User: The target is a lipocalin-like domain-containing protein from Saprospiraceae.

Target sequence: MQKLKYMILLASLSIFFGACPYESTVPIDSPQIRIDSQLLGDWKDSKDEKEHYQIKSLDSFIYEIIKYNKDEREETKYNAYISVINTTKFLNLWEIKSDQSNSTYNLYKIEKMDSKLLIISEVTENIIEKFTTSEALKIFISENMHHSFFYNKEKMKLIHY

Starting minibinder: GLTEQQKSARKLLIKRVKQLMRDEGMTSAEAISEIFNRILGYVPPEEEDFYKSLEKDLKKLFA

The predicted pose of the binder on its target:
Amino acid sequence: MQKLKYMILLASLSIFFGACPYESTVPIDSPQIRIDSQLLGDWKDSKDEKEHYQIKSLDSFIYEIIKYNKDEREETKYNAYISVINTTKFLNLWEIKSDQSNSTYNLYKIEKMDSKLLIISEVTENIIEKFTTSEALKIFISENMHHSFFYNKEKMKLIHY
Amino acid sequence: GLTEQQKSARKLLIKRVKQLMRDEGMTSAEAISEIFNRILGYVPPEEEDFYKSLEKDLKKLFA
């Protein structure tokens, strides 16, 4: 009897966006944009006030982001850094897992960033193209970042407190 | 007439159909269905008519 081929569809569903995010093995480019102090501090989700984010500086270029739910005592840790394509800022984000296993990069367009409000759009699985170099990824994003289907419909809005 | 962004989306999606046919062995119908089922879940309502029209156009193009 032939075993069924199972396609391991590891659809990473973002609970906040309701869709699978784009998963990349490479970031847009190397960390070269210095920490913006406006991002540092404590943020809460505009739609779910129990969901909080603490953004800290890990070094001159890398943020540490701690996502936590006030009721559930669970933390998820991420590292992130900003890339710029033309004048558009993107966040390269990856989870820091307790078992130290490797994570893919998730990508977000920074729509708005000031001292009170952070609005980001998640790049989604609607993007089926995969790249093994940052150079190829960056060119692709520069050519296609303006399409609505590049991102989840629902934006994440975080409010500084 | 299509806007410049609409022309760009059409160009990308034609390329994507060809890529899925070449690399995944899909028929054109399978590739078009896969692409547009995903897109219609992600675009705002005001763009849906364009993408539905583009789907029909690509079905004709690859028929």

Model: All structures and effects described here come from computation, not from experimental measurement.

User: The first design makes Q5N in the binder's helix 1, where Q5 rests against target H146. What happens?

Model: The mutation is predicted to strengthen binding, and this design becomes the incumbent. N5 keeps the H146 contact and adds a hydrogen bond to target H147. The shorter side chain may simply fit better beside these histidines.

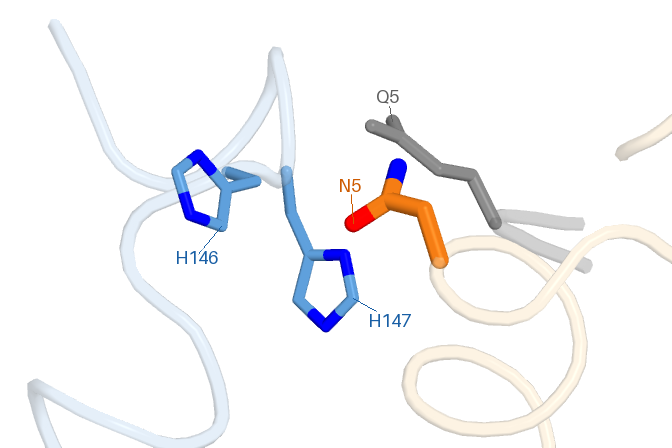
Q5N beside target H146 and H147, with the old side chain gray, the new one orange and target residues blue. Each close-up shows one of several predicted models, with close polar atoms joined by dashes; some don't hold up in repeat predictions, and the text doesn't count them.

User: What about A9V, R38H and V43T together? A9 in helix 1 grazes target H147 and F149, R38 in helix 2 leans on target N126, and loop residue V43 brushes target S148, F149 and K153.

Model: They are predicted to weaken binding sharply, so none is kept. No reliable bound arrangement emerges, and the blame cannot be assigned to any one mutation.

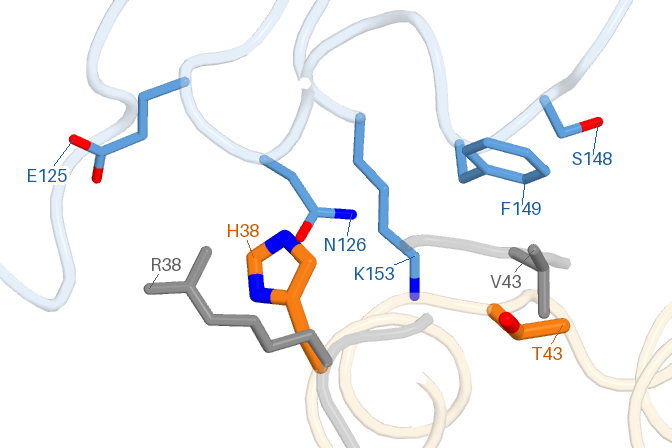
R38H and V43T overlaid on the earlier pose, near target E125, N126, S148, F149 and K153.

User: S8 in helix 1 hydrogen-bonds to target H147 and the backbone of target E143. How does S8L fare?

Model: Predicted binding is far weaker, and the incumbent stands. The binder has no convincing placement. Leucine cannot make either hydrogen bond and is probably too bulky here.

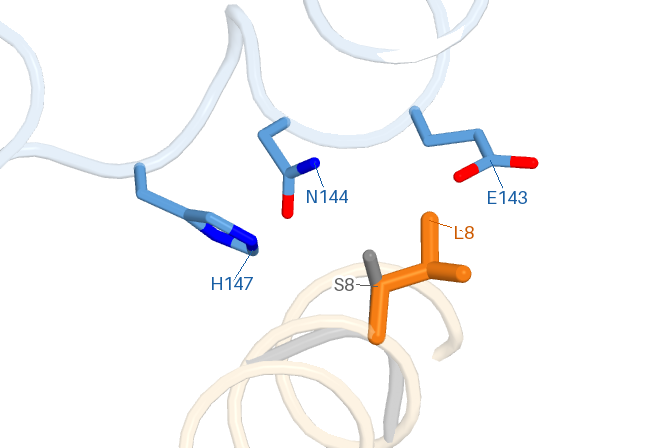
S8L overlaid on the earlier pose, near target E143, N144 and H147.

User: And P44L, in the loop after helix 2, where proline only skims target S148?

Model: It is predicted to strengthen binding and is carried forward. L44 also just skims S148, so contacts do not explain the gain. Removing proline's backbone constraint may help the loop settle.

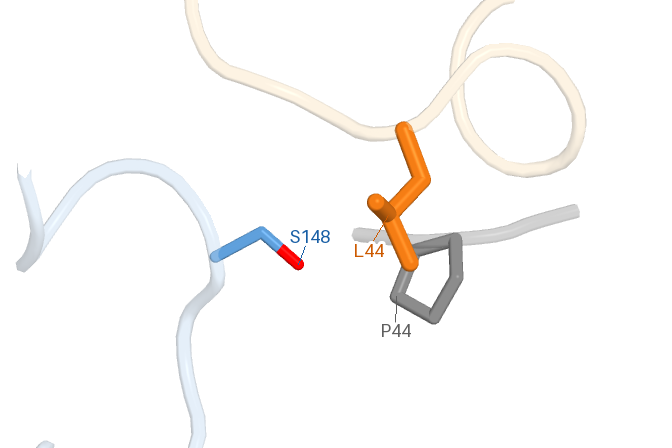
P44L beside target S148.

User: Y51 in helix 3 lies against target F149. What does Y51V do?

Model: It is predicted to weaken binding greatly and is dropped. The complex loses any dependable pose, perhaps because valine is too short to replace the aromatic ring against F149.

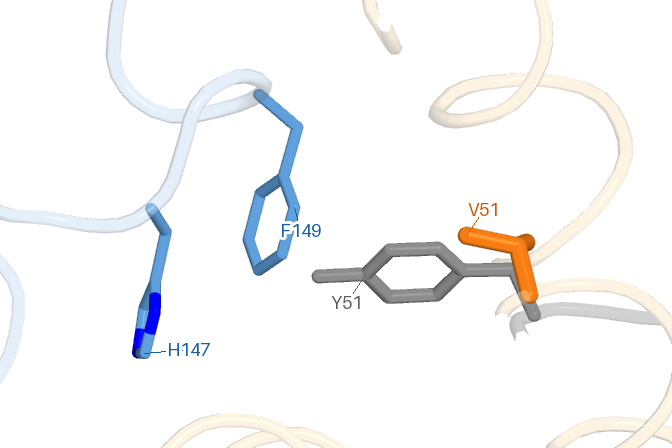
Y51V near target H147 and F149.

User: Next is R16W in helix 1. The arginine touches target I128, hydrogen-bonds to the backbone of target N126 and forms a salt bridge with target E129.

Model: Stronger binding is predicted, and W16 joins the incumbent. It spreads across target N126, I127, I128, E129 and F149. Binder L13 also reaches F149, Q19 meets I128, and K15 takes over the salt bridge to E129. The broad ring probably suits this partly hydrophobic patch, while lysine supplies the charge.

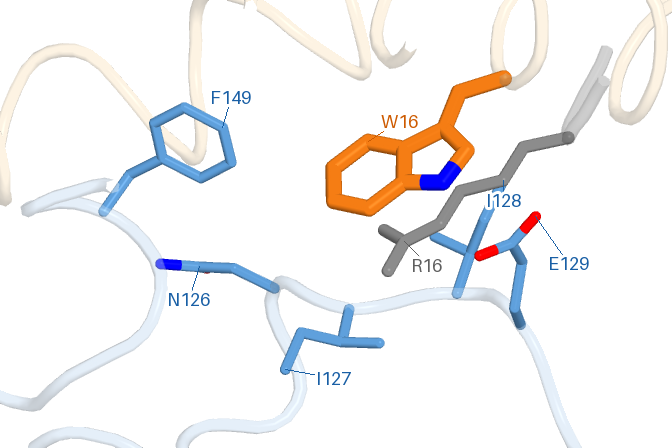
R16W among target N126, I127, I128, E129 and F149.

User: What of G41P in helix 2, where glycine has only marginal contact with target K153?

Model: Predicted binding is essentially unchanged, so the incumbent keeps glycine. Proline's contact with K153 is equally marginal.

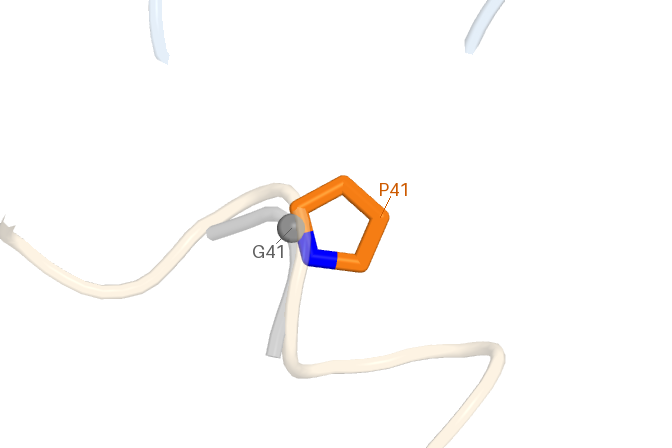
G41P, with no target residue near enough to draw.

User: Suppose G41P comes with Q19M and E48M. G41 grazes target K153, Q19 in helix 1 sits on target I128, and E48 in helix 3 has no consistent target partner.

Model: The trio is predicted to strengthen binding, and all three are kept. M19 covers target I128 and E129, P41 makes a backbone hydrogen bond to K153, and M48 still has no steady partner. Binder K15 now packs against E129, and R38 against I128. Methionine plausibly suits the greasy I128, but its contribution is not isolated.

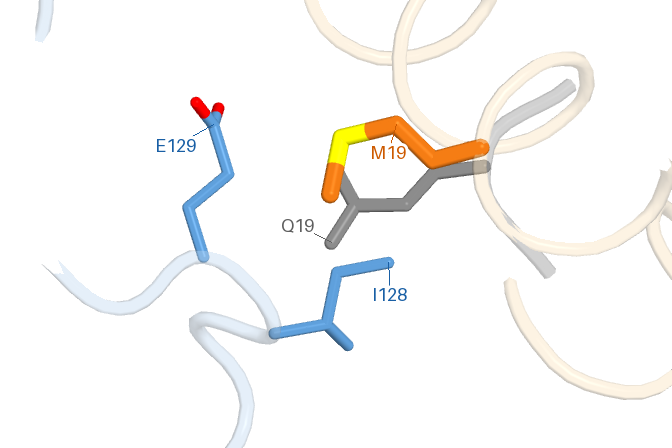
Q19M beside target I128 and E129.

User: How about L12V, W16I and I39F? L12 in helix 1 contacts target F140, N144 and F149. W16 spans target N126 through E129 and F149, hydrogen-bonding to E129. I39 in helix 2 also meets F149.

Model: This design is predicted to weaken binding severely and is set aside. It finds no trustworthy pose. Shrinking two side chains while enlarging a third probably spoils the fit around F149, though their effects cannot be separated.

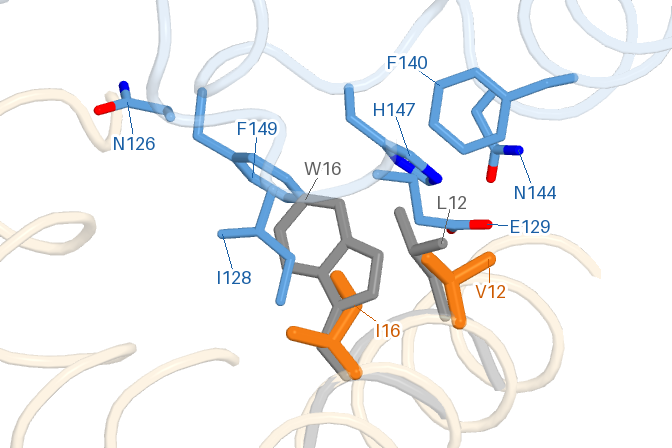
W16I and L12V overlaid on the earlier pose, near target residues including I128, F140 and F149.

User: Now take N5V, L20I and R38E. N5 hydrogen-bonds to target H147, and L20 in helix 1 touches target I128. R38 lies along target N126 and I128 and bonds to the backbone of target E125.

Model: Binding is predicted to weaken, so the incumbent holds. V5 rests on target H146 without the hydrogen bond, and I20 retains I128. E38 merely brushes the target's I8, A11, S12, I15 and N126. Binder L12, K15 and W16 lose packing against target N144, E129 and N126, respectively. Placing a negative charge near E125 is a plausible cause, but is not tested alone.

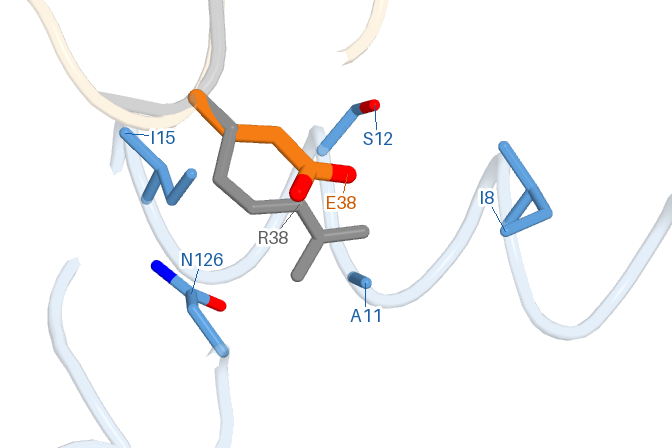
R38E, with the old binder overlaid on the new pose, near target I8, A11, S12, I15 and N126.

User: E47 in helix 3 hydrogen-bonds to target S148. What follows from E47L?

Model: A large drop in binding is predicted, and glutamate stays. No credible complex forms in the model, likely because leucine offers the serine hydroxyl no polar partner.

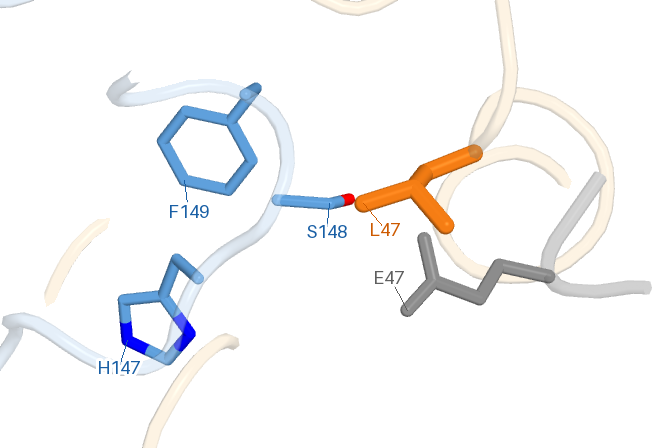
E47L overlaid on the earlier pose, near target H147, S148 and F149.

User: What does N5E do, given N5's hydrogen bond to target H147?

Model: It is predicted to leave binding about the same, and N5 remains. E5 only grazes target H146 and H147, which suggests that this hydrogen bond is not essential.

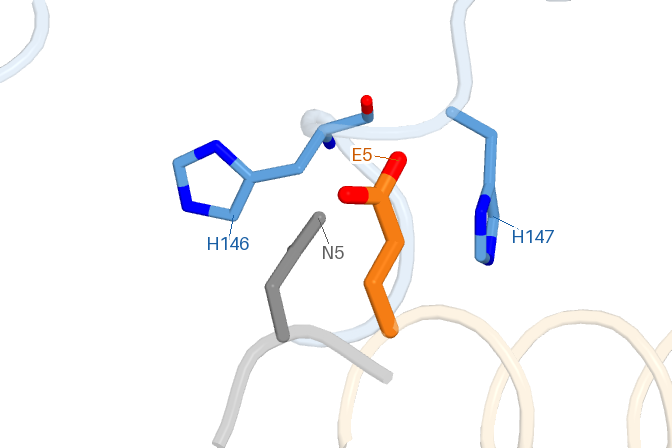
N5E beside target H146 and H147.

User: Consider N5D, L12N and Y51I. N5 bonds to target H147, L12 nestles against target F140, N144 and F149, and Y51 meets F149.

Model: Together they are predicted to weaken binding drastically, and none carries forward. The binder's position becomes uncertain. A polar residue between two phenylalanines and the loss of the Y51 ring are both plausible causes, the latter echoing Y51V.

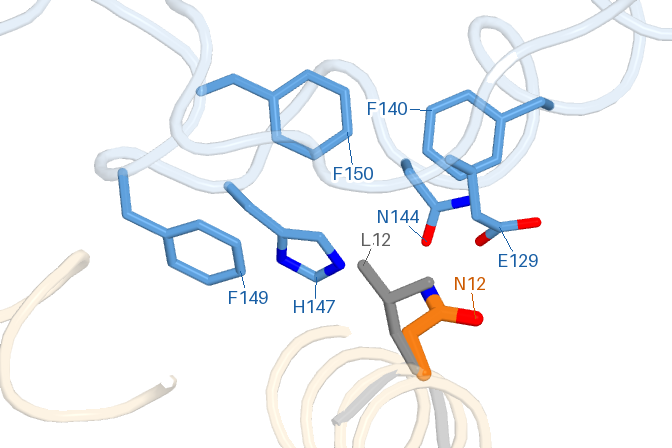
L12N overlaid on the earlier pose, near target residues including F140, N144 and F149.

User: P41 has a backbone hydrogen bond to target K153. Does P41V change anything?

Model: No appreciable change in binding is predicted, so proline stays. V41 keeps the bond, although binder R38 loses contact with target I128. A bond made through the backbone probably leaves the side chain fairly free to vary.

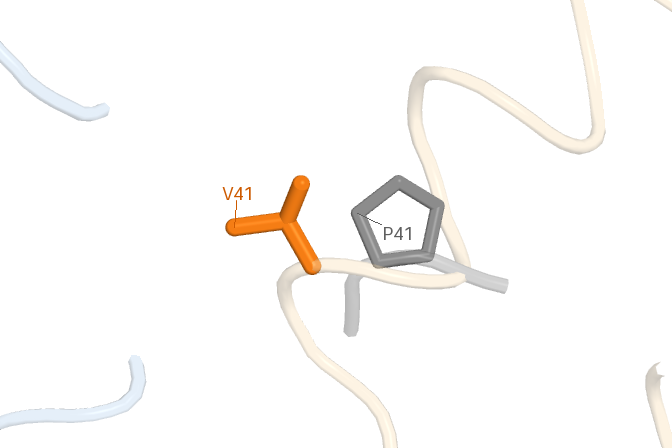
P41V, with no target residue near enough to draw.

User: And L44Q, where the loop's leucine lightly touches target S148?

Model: Predicted binding holds level, and the incumbent keeps L44. Q44 touches S148 just as lightly, while binder S8 gains a hydrogen bond to target N144. This fits the idea that losing proline matters more than adding a hydrophobic group.

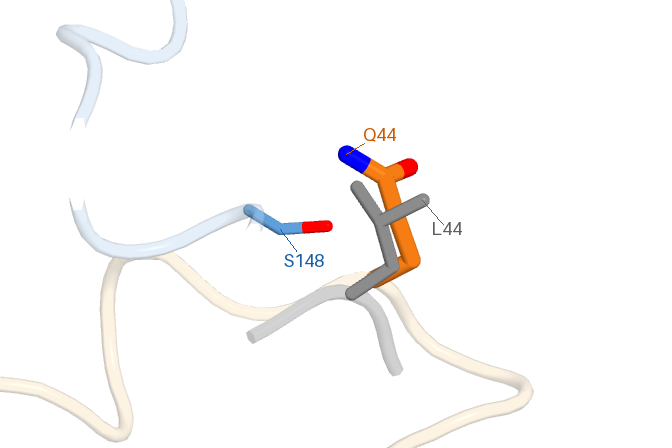
L44Q beside target S148.

User: What about E47Q, at the helix 3 glutamate that bonds to target S148?

Model: The mutation is predicted to weaken binding and is not kept. Q47 still bonds to S148, so the contacts alone do not explain the loss. A charged carboxylate may be a better acceptor than an amide, which would fit glutamine faring worse than glutamate and leucine far worse.

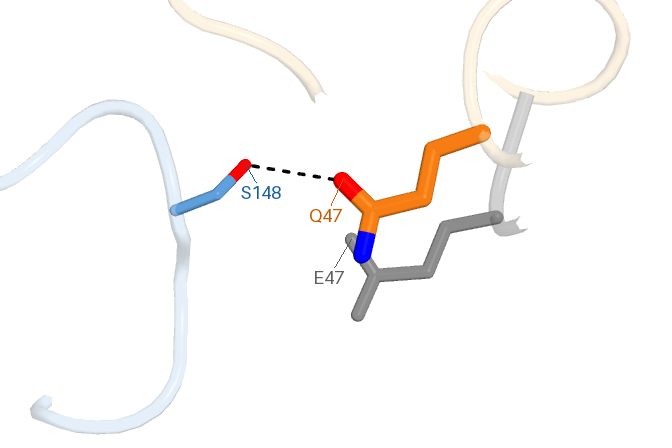
E47Q beside target S148.

User: A9 in helix 1 grazes target H147. How does A9L do?

Model: Weaker binding is predicted, so alanine stays. L9 packs against target H147 and F149, binder S8 gains a bond to target N144, and L44 settles against target S148. However, S8 loses its bond to H147, L12 loses F149, and W16 loses target N126. The extra bulk probably displaces helix 1.

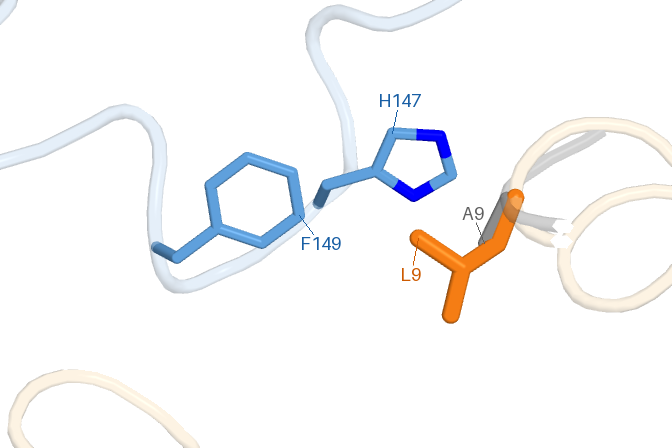
A9L, with the old binder overlaid on the new pose, near target H147 and F149.

User: Which design is best overall?

Model: The incumbent, carrying Q5N, R16W, Q19M, G41P, P44L and E48M, is predicted to bind far more strongly than the start, with a confidently modelled interface.

Final sequence: GLTENQKSARKLLIKWVKMLMRDEGMTSAEAISEIFNRILPYVLPEEMDFYKSLEKDLKKLFA

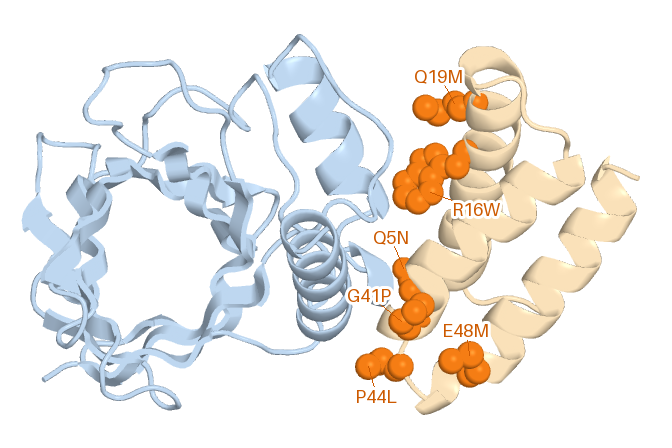
The whole final complex, with the target pale blue, the binder pale orange and the mutated side chains as orange spheres.

User: What does this target want from a binder?

Model: The predictions favor hydrophobic and aromatic side chains around target F149, supplied by binder L12, W16, I39, Y42, V43 and Y51. Tryptophan at 16 and tyrosine at 51 have the most direct support, since each is tested by a single mutation. Binder W16, M19 and L20 cover target I128.

Around that core, the predictions favor specific polar partners: a small S8 for target H147 and the E143 backbone, an acidic E47 for target S148, K15 for target E129, and R38 for the target's E125 backbone. The last two are supported less directly. Binder position 5 accepts asparagine or glutamate, 41 tolerates glycine, proline or valine, and 44 takes leucine or glutamine.

The predictions argue against leucine at binder position 8 or 9, proline at 44, a small side chain at 51 and loss of the charge at 47. On the evidence of combined mutations only, they also disfavor a smaller or polar residue at 12 and replacing the arginine at 38.